Reading a nanobody interface, mutation by mutation

The starting design is a nanobody modelled against an iron-only hydrogenase system regulator from Bacteroidota, possibly one domain of it. All structures and binding changes here are computed predictions, not laboratory observations.

Target: MSYNIIGILVRKPEAGSIKLQEVLTRYGNVIRNRLGIHRDEVAGGIIILDIYGDNNQKELFYKELDSIDGIEYKHINL

Starting design: QVQLVESGGGLVQAGGSLRLSCAASESRLYLAVMGWFRQAPGPEREFVATISVHAGRTYYRNSVKGRFTISRDNAKNTVYLQMNNMKPEDTAVYYCAASQTSGARYEEDFDYWGQGTQVTVSS

The two are predicted to dock like this:
């Protein structure tokens, strides 16, 4: 069994935060847990997501993330 | 672990074409970027091209723009480098690379590497 974690840095919230919020809401069915972290050097903060569920839905979610300007994300497989 | 397996290297005449393939051994759900680097005689691997795994956005070294094309299959477990109008300067060992980080572009951003495939362009 593997655990899928996604770390998201919101570097330019003016470009990415609205779209990111919409995508996180739309794909809530693959997000088990969400943690927000404030850091002064990252204007829009850091979001940690615990991802689970159907692989096709995960792939669609990741495709949406890839399309968002102003964020950076990293897959972490545990 | 993600394992990357390159194929398609070899000898080609100047002006010719060659297509490299790189297959990921496991699910691409753990990857954000795949790409190609190359190392000619000399100390550094140089960036060639990258593609975002999920959305398919591409980025190229300027000296290969218009001649090389990076692509992926529909399942996103294999990436290709189509190299056209090849020049002797393209002679190098080509390495497939993959990153879990979006926007990866520099050698240090890449987590997984293939063993390399030799490409030789004869005059």
């Amino acid at each position: 069994m593997s655990y899928n974690i996604i770390g998201i840095l919101v570097r330019k919230p003016e470009a990415g935060s609205i779209k990111l919020q919409e995508v996180l809401t739309r794909y809530g069915n693959v997000i088990r847990n969400r943690l927000g972290i404030h850091r002064d050097e990252v204007a829009g903060g850091i979001i940690i997501l615990d991802i689970y569920g159907d692989n096709n839905q995960k792939e669609l979610f990741y495709k949406e993330l890839d399309s968002i300007d102003g964020i950076e994300y990293k897959h972490i497989n545990l | 672990q993600v394992q990357l397996v390159e194929s398609g290297g070899g000898l080609v005449q100047a002006g010719g074409s060659l297509r490299l393939s790189c297959a990921a051994s496991e699910s691409r759900l753990y990857l954000a970027v795949m790409g190609w680097f190359r190392q000619a005689p000399g100390p550094e691997r140089e960036f060639v091209a990258t593609i975002s795994v999920h959305a398919g956005r591409t980025y190229y070294r300027n000296s290969v723009k218009g001649r090389f094309t990076i692509s992926r299959d529909n399942a996103k477990n294999t990436v290709y480098l189509q190299m056209n109008n090849m020049k002797p300067e393209d002679t190098a060992v080509y390495y497939c690379a993959a990153s879990q980080t979006s926007g990866a572009r520099y050698e240090e951003d890449f987590d997984y590497w293939g063993q390399g495939t030799q490409v030789t362009v004869s005059s």

Numbering runs sequentially along each chain, not by an antibody scheme. The binder's CDR1 (L29 to A32) spans a target helix and a neighbouring strand. CDR2 (S52, H54, A55, R57) gathers around target D66 and reaches D69. CDR3 (Q100, S102) pairs its backbone with the strand at target Y73 and H75. Each trial mutates the baseline, the best binder so far.

1. Q100R/T101S changes CDR3, where Q100 rests on target K74 and H75 and T101 grazes target Y73 and K74. Does the binder bind better? Result: Yes, predicted binding goes up, making this the baseline. R100 keeps the backbone bond to target H75, while S101 settles against target K74. Binder L29 gains target K58, though S52 and H54 lose some contacts. Neither mutation can be credited alone.

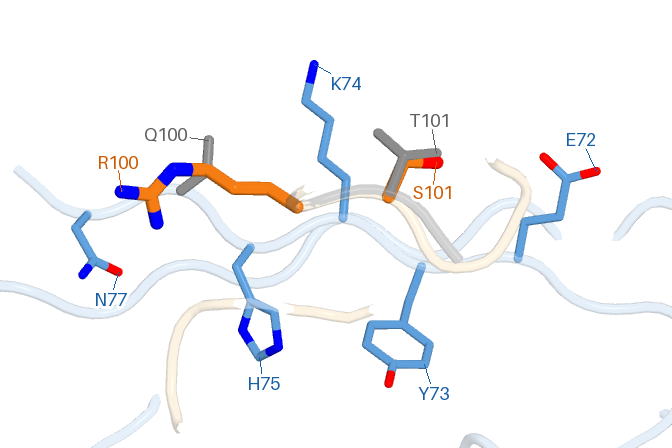
Q100R/T101S beside target Y73, K74 and H75, with old side chains gray, new ones orange and target residues blue. Each close-up shows one of several predicted models, with close polar atoms joined by dashes; the text goes by what most predictions agree on, which may be fewer bonds.

2. R100L replaces an arginine that touches target H75 and bonds to its backbone. Does it compromise recognition? Result: Yes, predicted recognition suffers badly. L100 meets target K74 but loses the backbone bond, and binder R28 and L29 let go of target E59. The disturbance seems to spread into CDR1.

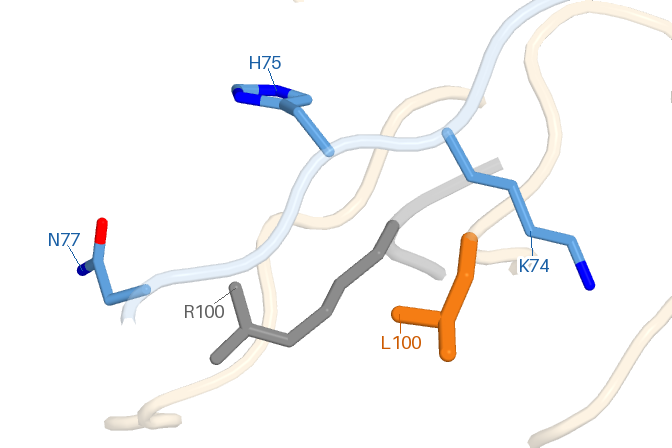
R100L beside target K74, H75 and N77.

3. R28M/A55G/R100L alters all three loops. R28 forms a salt bridge with target E59, A55 rests on and bonds to target D66, and R100 holds target H75. What would you expect for binding strength? Result: It probably weakens greatly. No reliable pose emerges, so the damage cannot be apportioned.

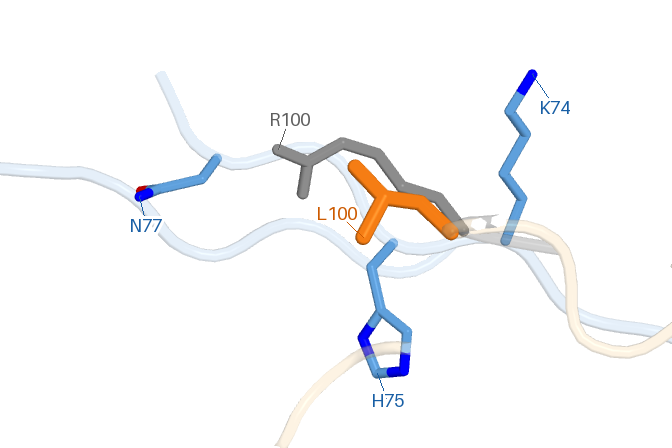
R100L with target K74, H75 and N77.

4. R28Q/L29I/S101K changes the salt bridge to target E59, the leucine lying on target N55, K58, E59 and Y62, and the serine against target K74. Is this a worse binder than the baseline? Result: Yes, it is predicted to bind worse. Q28 and I29 move to target S2 and N77 respectively, binder Y30 reaches the helix instead, and K101 makes only glancing contact. CDR1 appears to have slipped out of register.

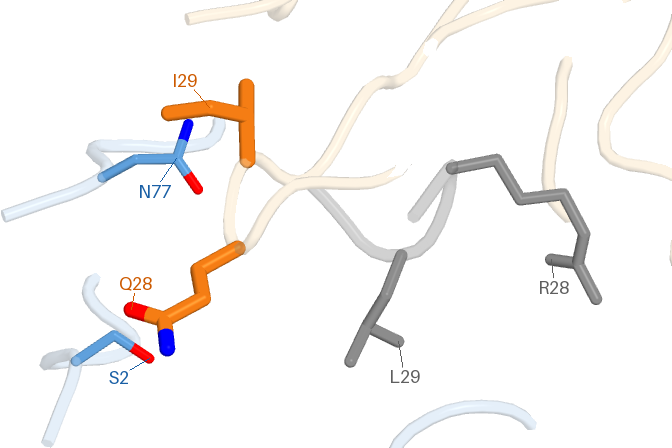
L29I and R28Q near target S2 and N77, with the old binder overlaid on the new pose.

5. Y30N/L31Y/A32F remodels CDR1, where Y30 contacts target N4 and N77, L31 skims target H75, and A32 touches target Y73. Does binding improve? Result: No, predicted binding stays about the same, and the baseline stands. F32 nestles among target I6, Y62 and Y73 to H75, but N30 and Y31 contribute little contact. Gains and losses may cancel.

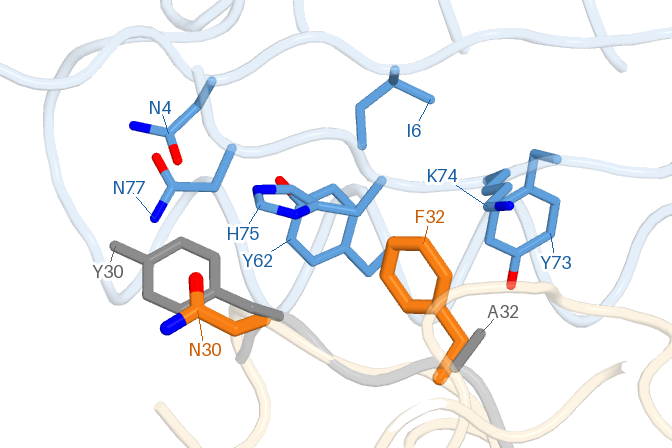
A32F and Y30N among target N4, I6, Y62, Y73 and H75.

6. Y30Q/A55H/S102K replaces Y30, on target N4 and N77; A55, on target D66; and S102, which hydrogen-bonds to the backbone of target Y73. Is recognition compromised? Result: Yes, severely, in the prediction. The binder finds no convincing placement. Larger side chains at 55 and 102 may crowd these close approaches.

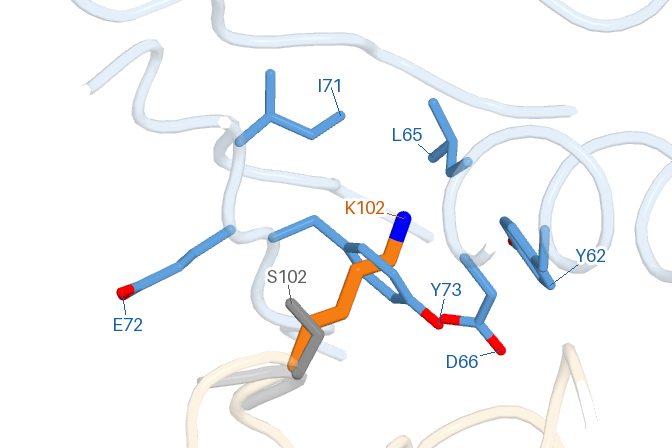
S102K near target D66, I71 and Y73, with the variant overlaid on the earlier pose.

7. Y30H/S102T exchanges the ring against target N4 and N77 and adds a methyl group to the serine bonded to target Y73. What should happen to binding? Result: It probably falls sharply, and the pose is uncertain. Threonine keeps a hydroxyl, but its branch may fit poorly beside the strand. H30 could also be responsible.

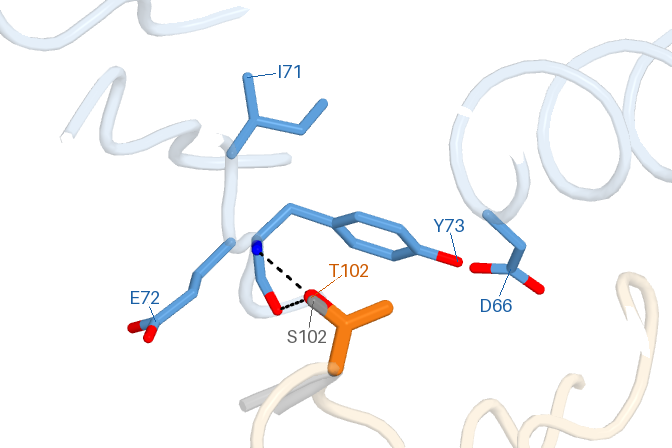
S102T beside target D66, I71, E72 and Y73.

8. A55G removes the methyl group from a residue that touches target D66 and bonds to it through the backbone. Is the binder worse for it? Result: Yes, it is predicted to bind far worse, with no dependable pose. Lost packing or added flexibility may unsettle this version of CDR2.

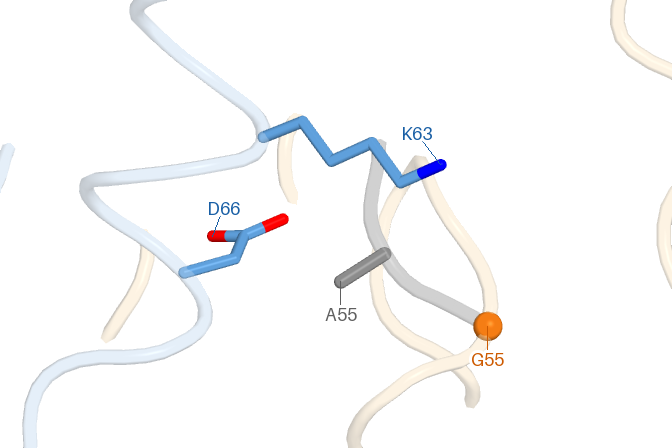
A55G near target K63 and D66, with the variant overlaid on the earlier pose.

9. Y30F/S52H/A55G changes Y30, on target N4 and N77; S52, only just reaching target D66; and A55, resting on that aspartate. Does the binder bind better? Result: Yes, predicted binding rises, and all three are carried forward. H52 both hydrogen-bonds to and presses against target D66, G55 retains the backbone bond, and F30 makes only light contact. Histidine may supply the packing that glycine gives up, though its effect is not isolated.

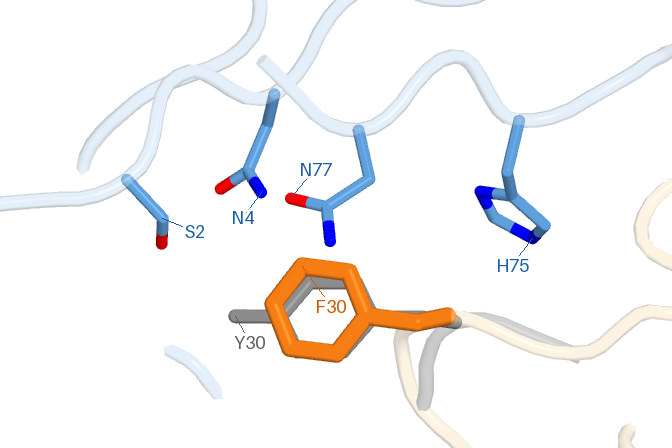
Y30F beside target N4, H75 and N77.

10. Y106E puts a negative charge at a CDR3 position with no lasting target contact. Does it compromise recognition? Result: No, predicted recognition improves, and E106 joins the baseline. It has no lasting contact either, so the contacts do not explain the gain.

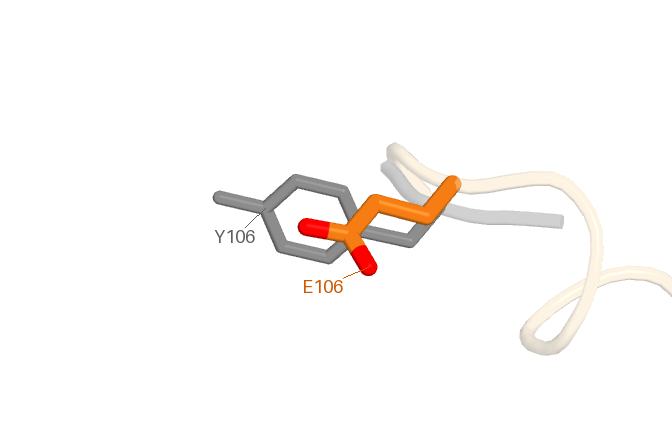
Y106E, with no target residue close enough to be drawn.

11. F30W/S102F/G103L enlarges F30, now lying on target N4 and N77; S102, bonded to target Y73; and G103, brushing target E72. What would you expect for binding? Result: It probably drops steeply. No trustworthy pose is found. The added bulk may keep the backbones apart, and phenylalanine also lacks serine's hydroxyl.

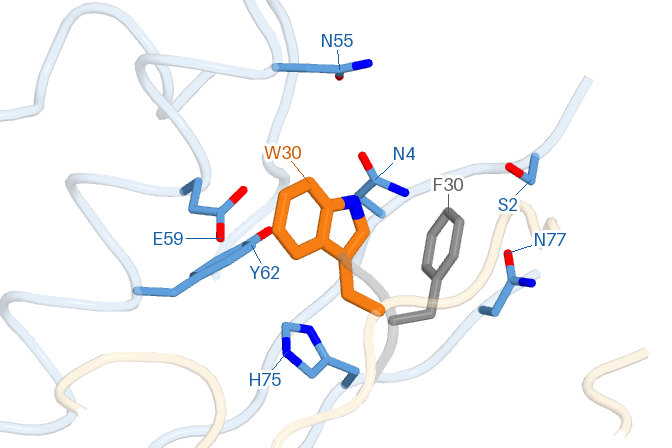
F30W near target N4, Y62, H75 and N77, with the variant overlaid on the earlier pose.

12. R28M/R100L removes two positive charges. R28 pairs with target E59, while R100 bonds to target H75 but sits near the like-charged target K74. Is this binder worse than the baseline? Result: Yes, it is predicted to bind much worse. It docks differently, with L100 on target G36 and M28 grazing target Q21 and R34. Any relief of repulsion seems insufficient to hold the original site.

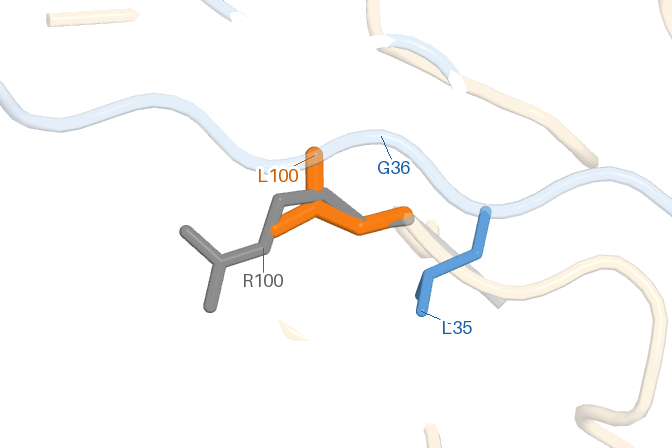
R100L by target L35 and G36, with the old binder overlaid on the new pose.

13. R28M/F30G/R100L removes the same arginines, at target E59 and H75, along with the ring on target N4 and N77. Does binding improve? Result: Yes, predicted binding goes up, giving a new baseline. L100 lies against target K74 and H75 with the backbone bond intact, and M28 has no steady contact. Binder L31 takes over L29's bond to target H75, and L29 regains target K58. Only F30G separates this from trial 12, so glycine may give CDR1 the room or flexibility this combination needs.

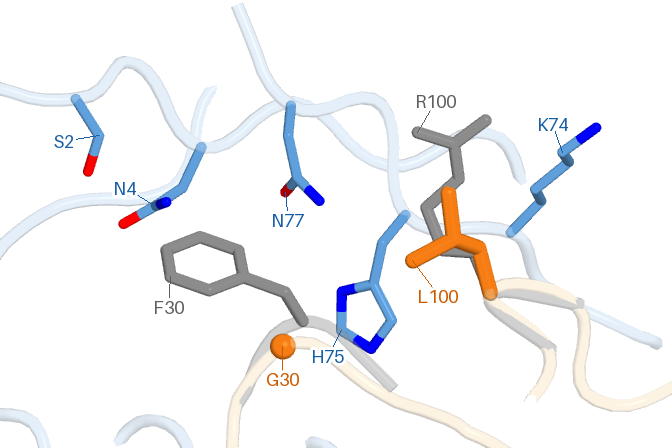
R100L and F30G beside target N4, K74, H75 and N77.

14. L31S/H54L/G55R changes L31 and G55, whose backbones bond to target H75 and D66 respectively, and H54, which lies on target Y62 and K63. Is recognition compromised? Result: Yes, predicted recognition is greatly impaired, and no pose is credible. Arginine might suit an aspartate in charge yet be too large here, but the three effects cannot be separated.

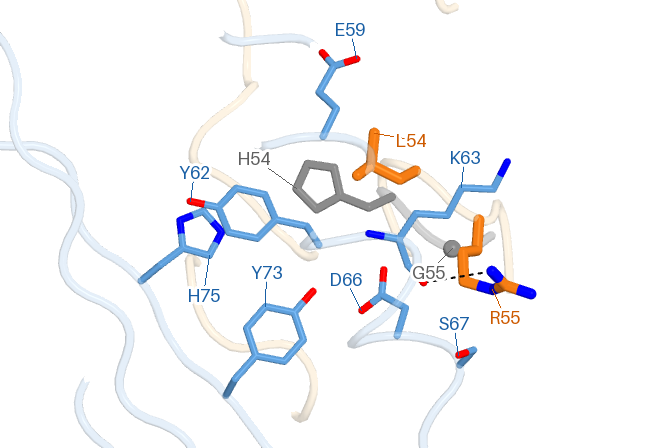
H54L and G55R near target Y62, K63 and D66.

15. L29E puts a carboxylate in place of the leucine spanning target N55, K58, E59 and Y62. What should this do to binding? Result: It probably weakens it. E29 gains a salt bridge with target K58 and keeps Y62, but loses N55 and E59, while binder L31 loses its bond to target H75. One charge pair apparently cannot replace leucine's broad packing.

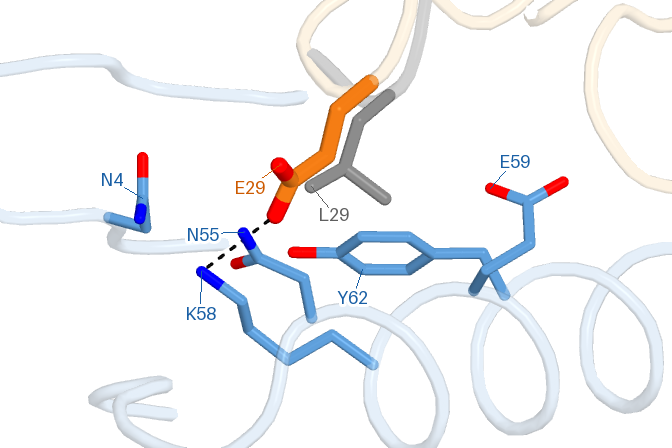
L29E among target N55, K58, E59 and Y62.

16. L29T/L100P shortens that same helix-facing leucine and replaces the one on target K74 and H75. Is this a worse binder than the baseline? Result: Yes, it is predicted to bind worse. P100 preserves its predecessor's contacts. T29 gains a backbone bond to target H75 but keeps only Y62 on the helix. Lost helix packing is the likelier cause, although proline is not tested alone.

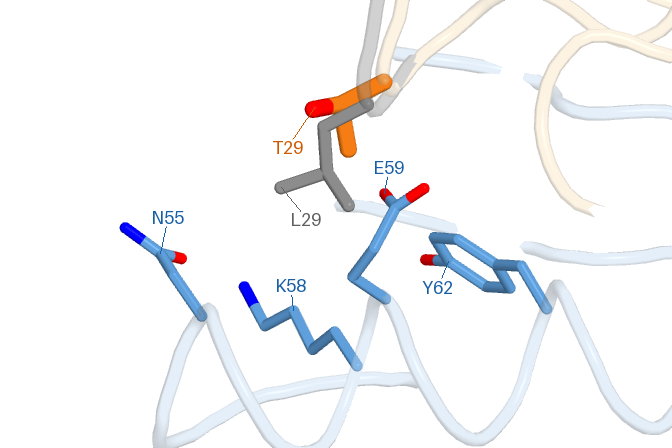
L29T beside target N55, K58, E59 and Y62.

The best design comes from trial 13 and carries R28M/Y30G/S52H/A55G/Q100L/T101S/Y106E relative to the start. It is predicted to bind far better than the starting design, with a confidently modelled interface.

Final design: QVQLVESGGGLVQAGGSLRLSCAASESMLGLAVMGWFRQAPGPEREFVATIHVHGGRTYYRNSVKGRFTISRDNAKNTVYLQMNNMKPEDTAVYYCAASLSSGAREEEDFDYWGQGTQVTVSS

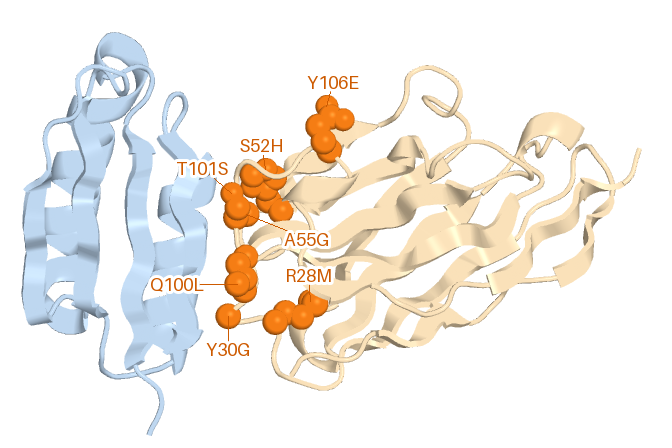
The final complex, target pale blue and binder pale orange, with side chains that differ from the start as orange spheres.

The predictions favor a binder that grips both helix and strand. On the helix, they favor leucine at binder position 29 across target N55, K58, E59 and Y62, with binder H54 on target Y62 and K63. Target D66 is served by histidine at 52 together with glycine at 55, while binder R57 pairs with target D69 and framework N74 bonds to target E59.

On the strand, backbone bonds run from binder L31 and L100 to target H75, and from S102 to target Y73. The best model has small serines at 101 and 102, and leucine at 100 is favored only in the combination with glycine at 30. Glutamate at 106 helps for reasons unknown.

The predictions argue against charged or branched substitutes like those tried at 29, and against larger residues at 55 or 102, though most were tested only in combination. They also warn against judging a mutation without its partners: A55G and R100L each sharply lower predicted binding alone, yet both belong to the best design.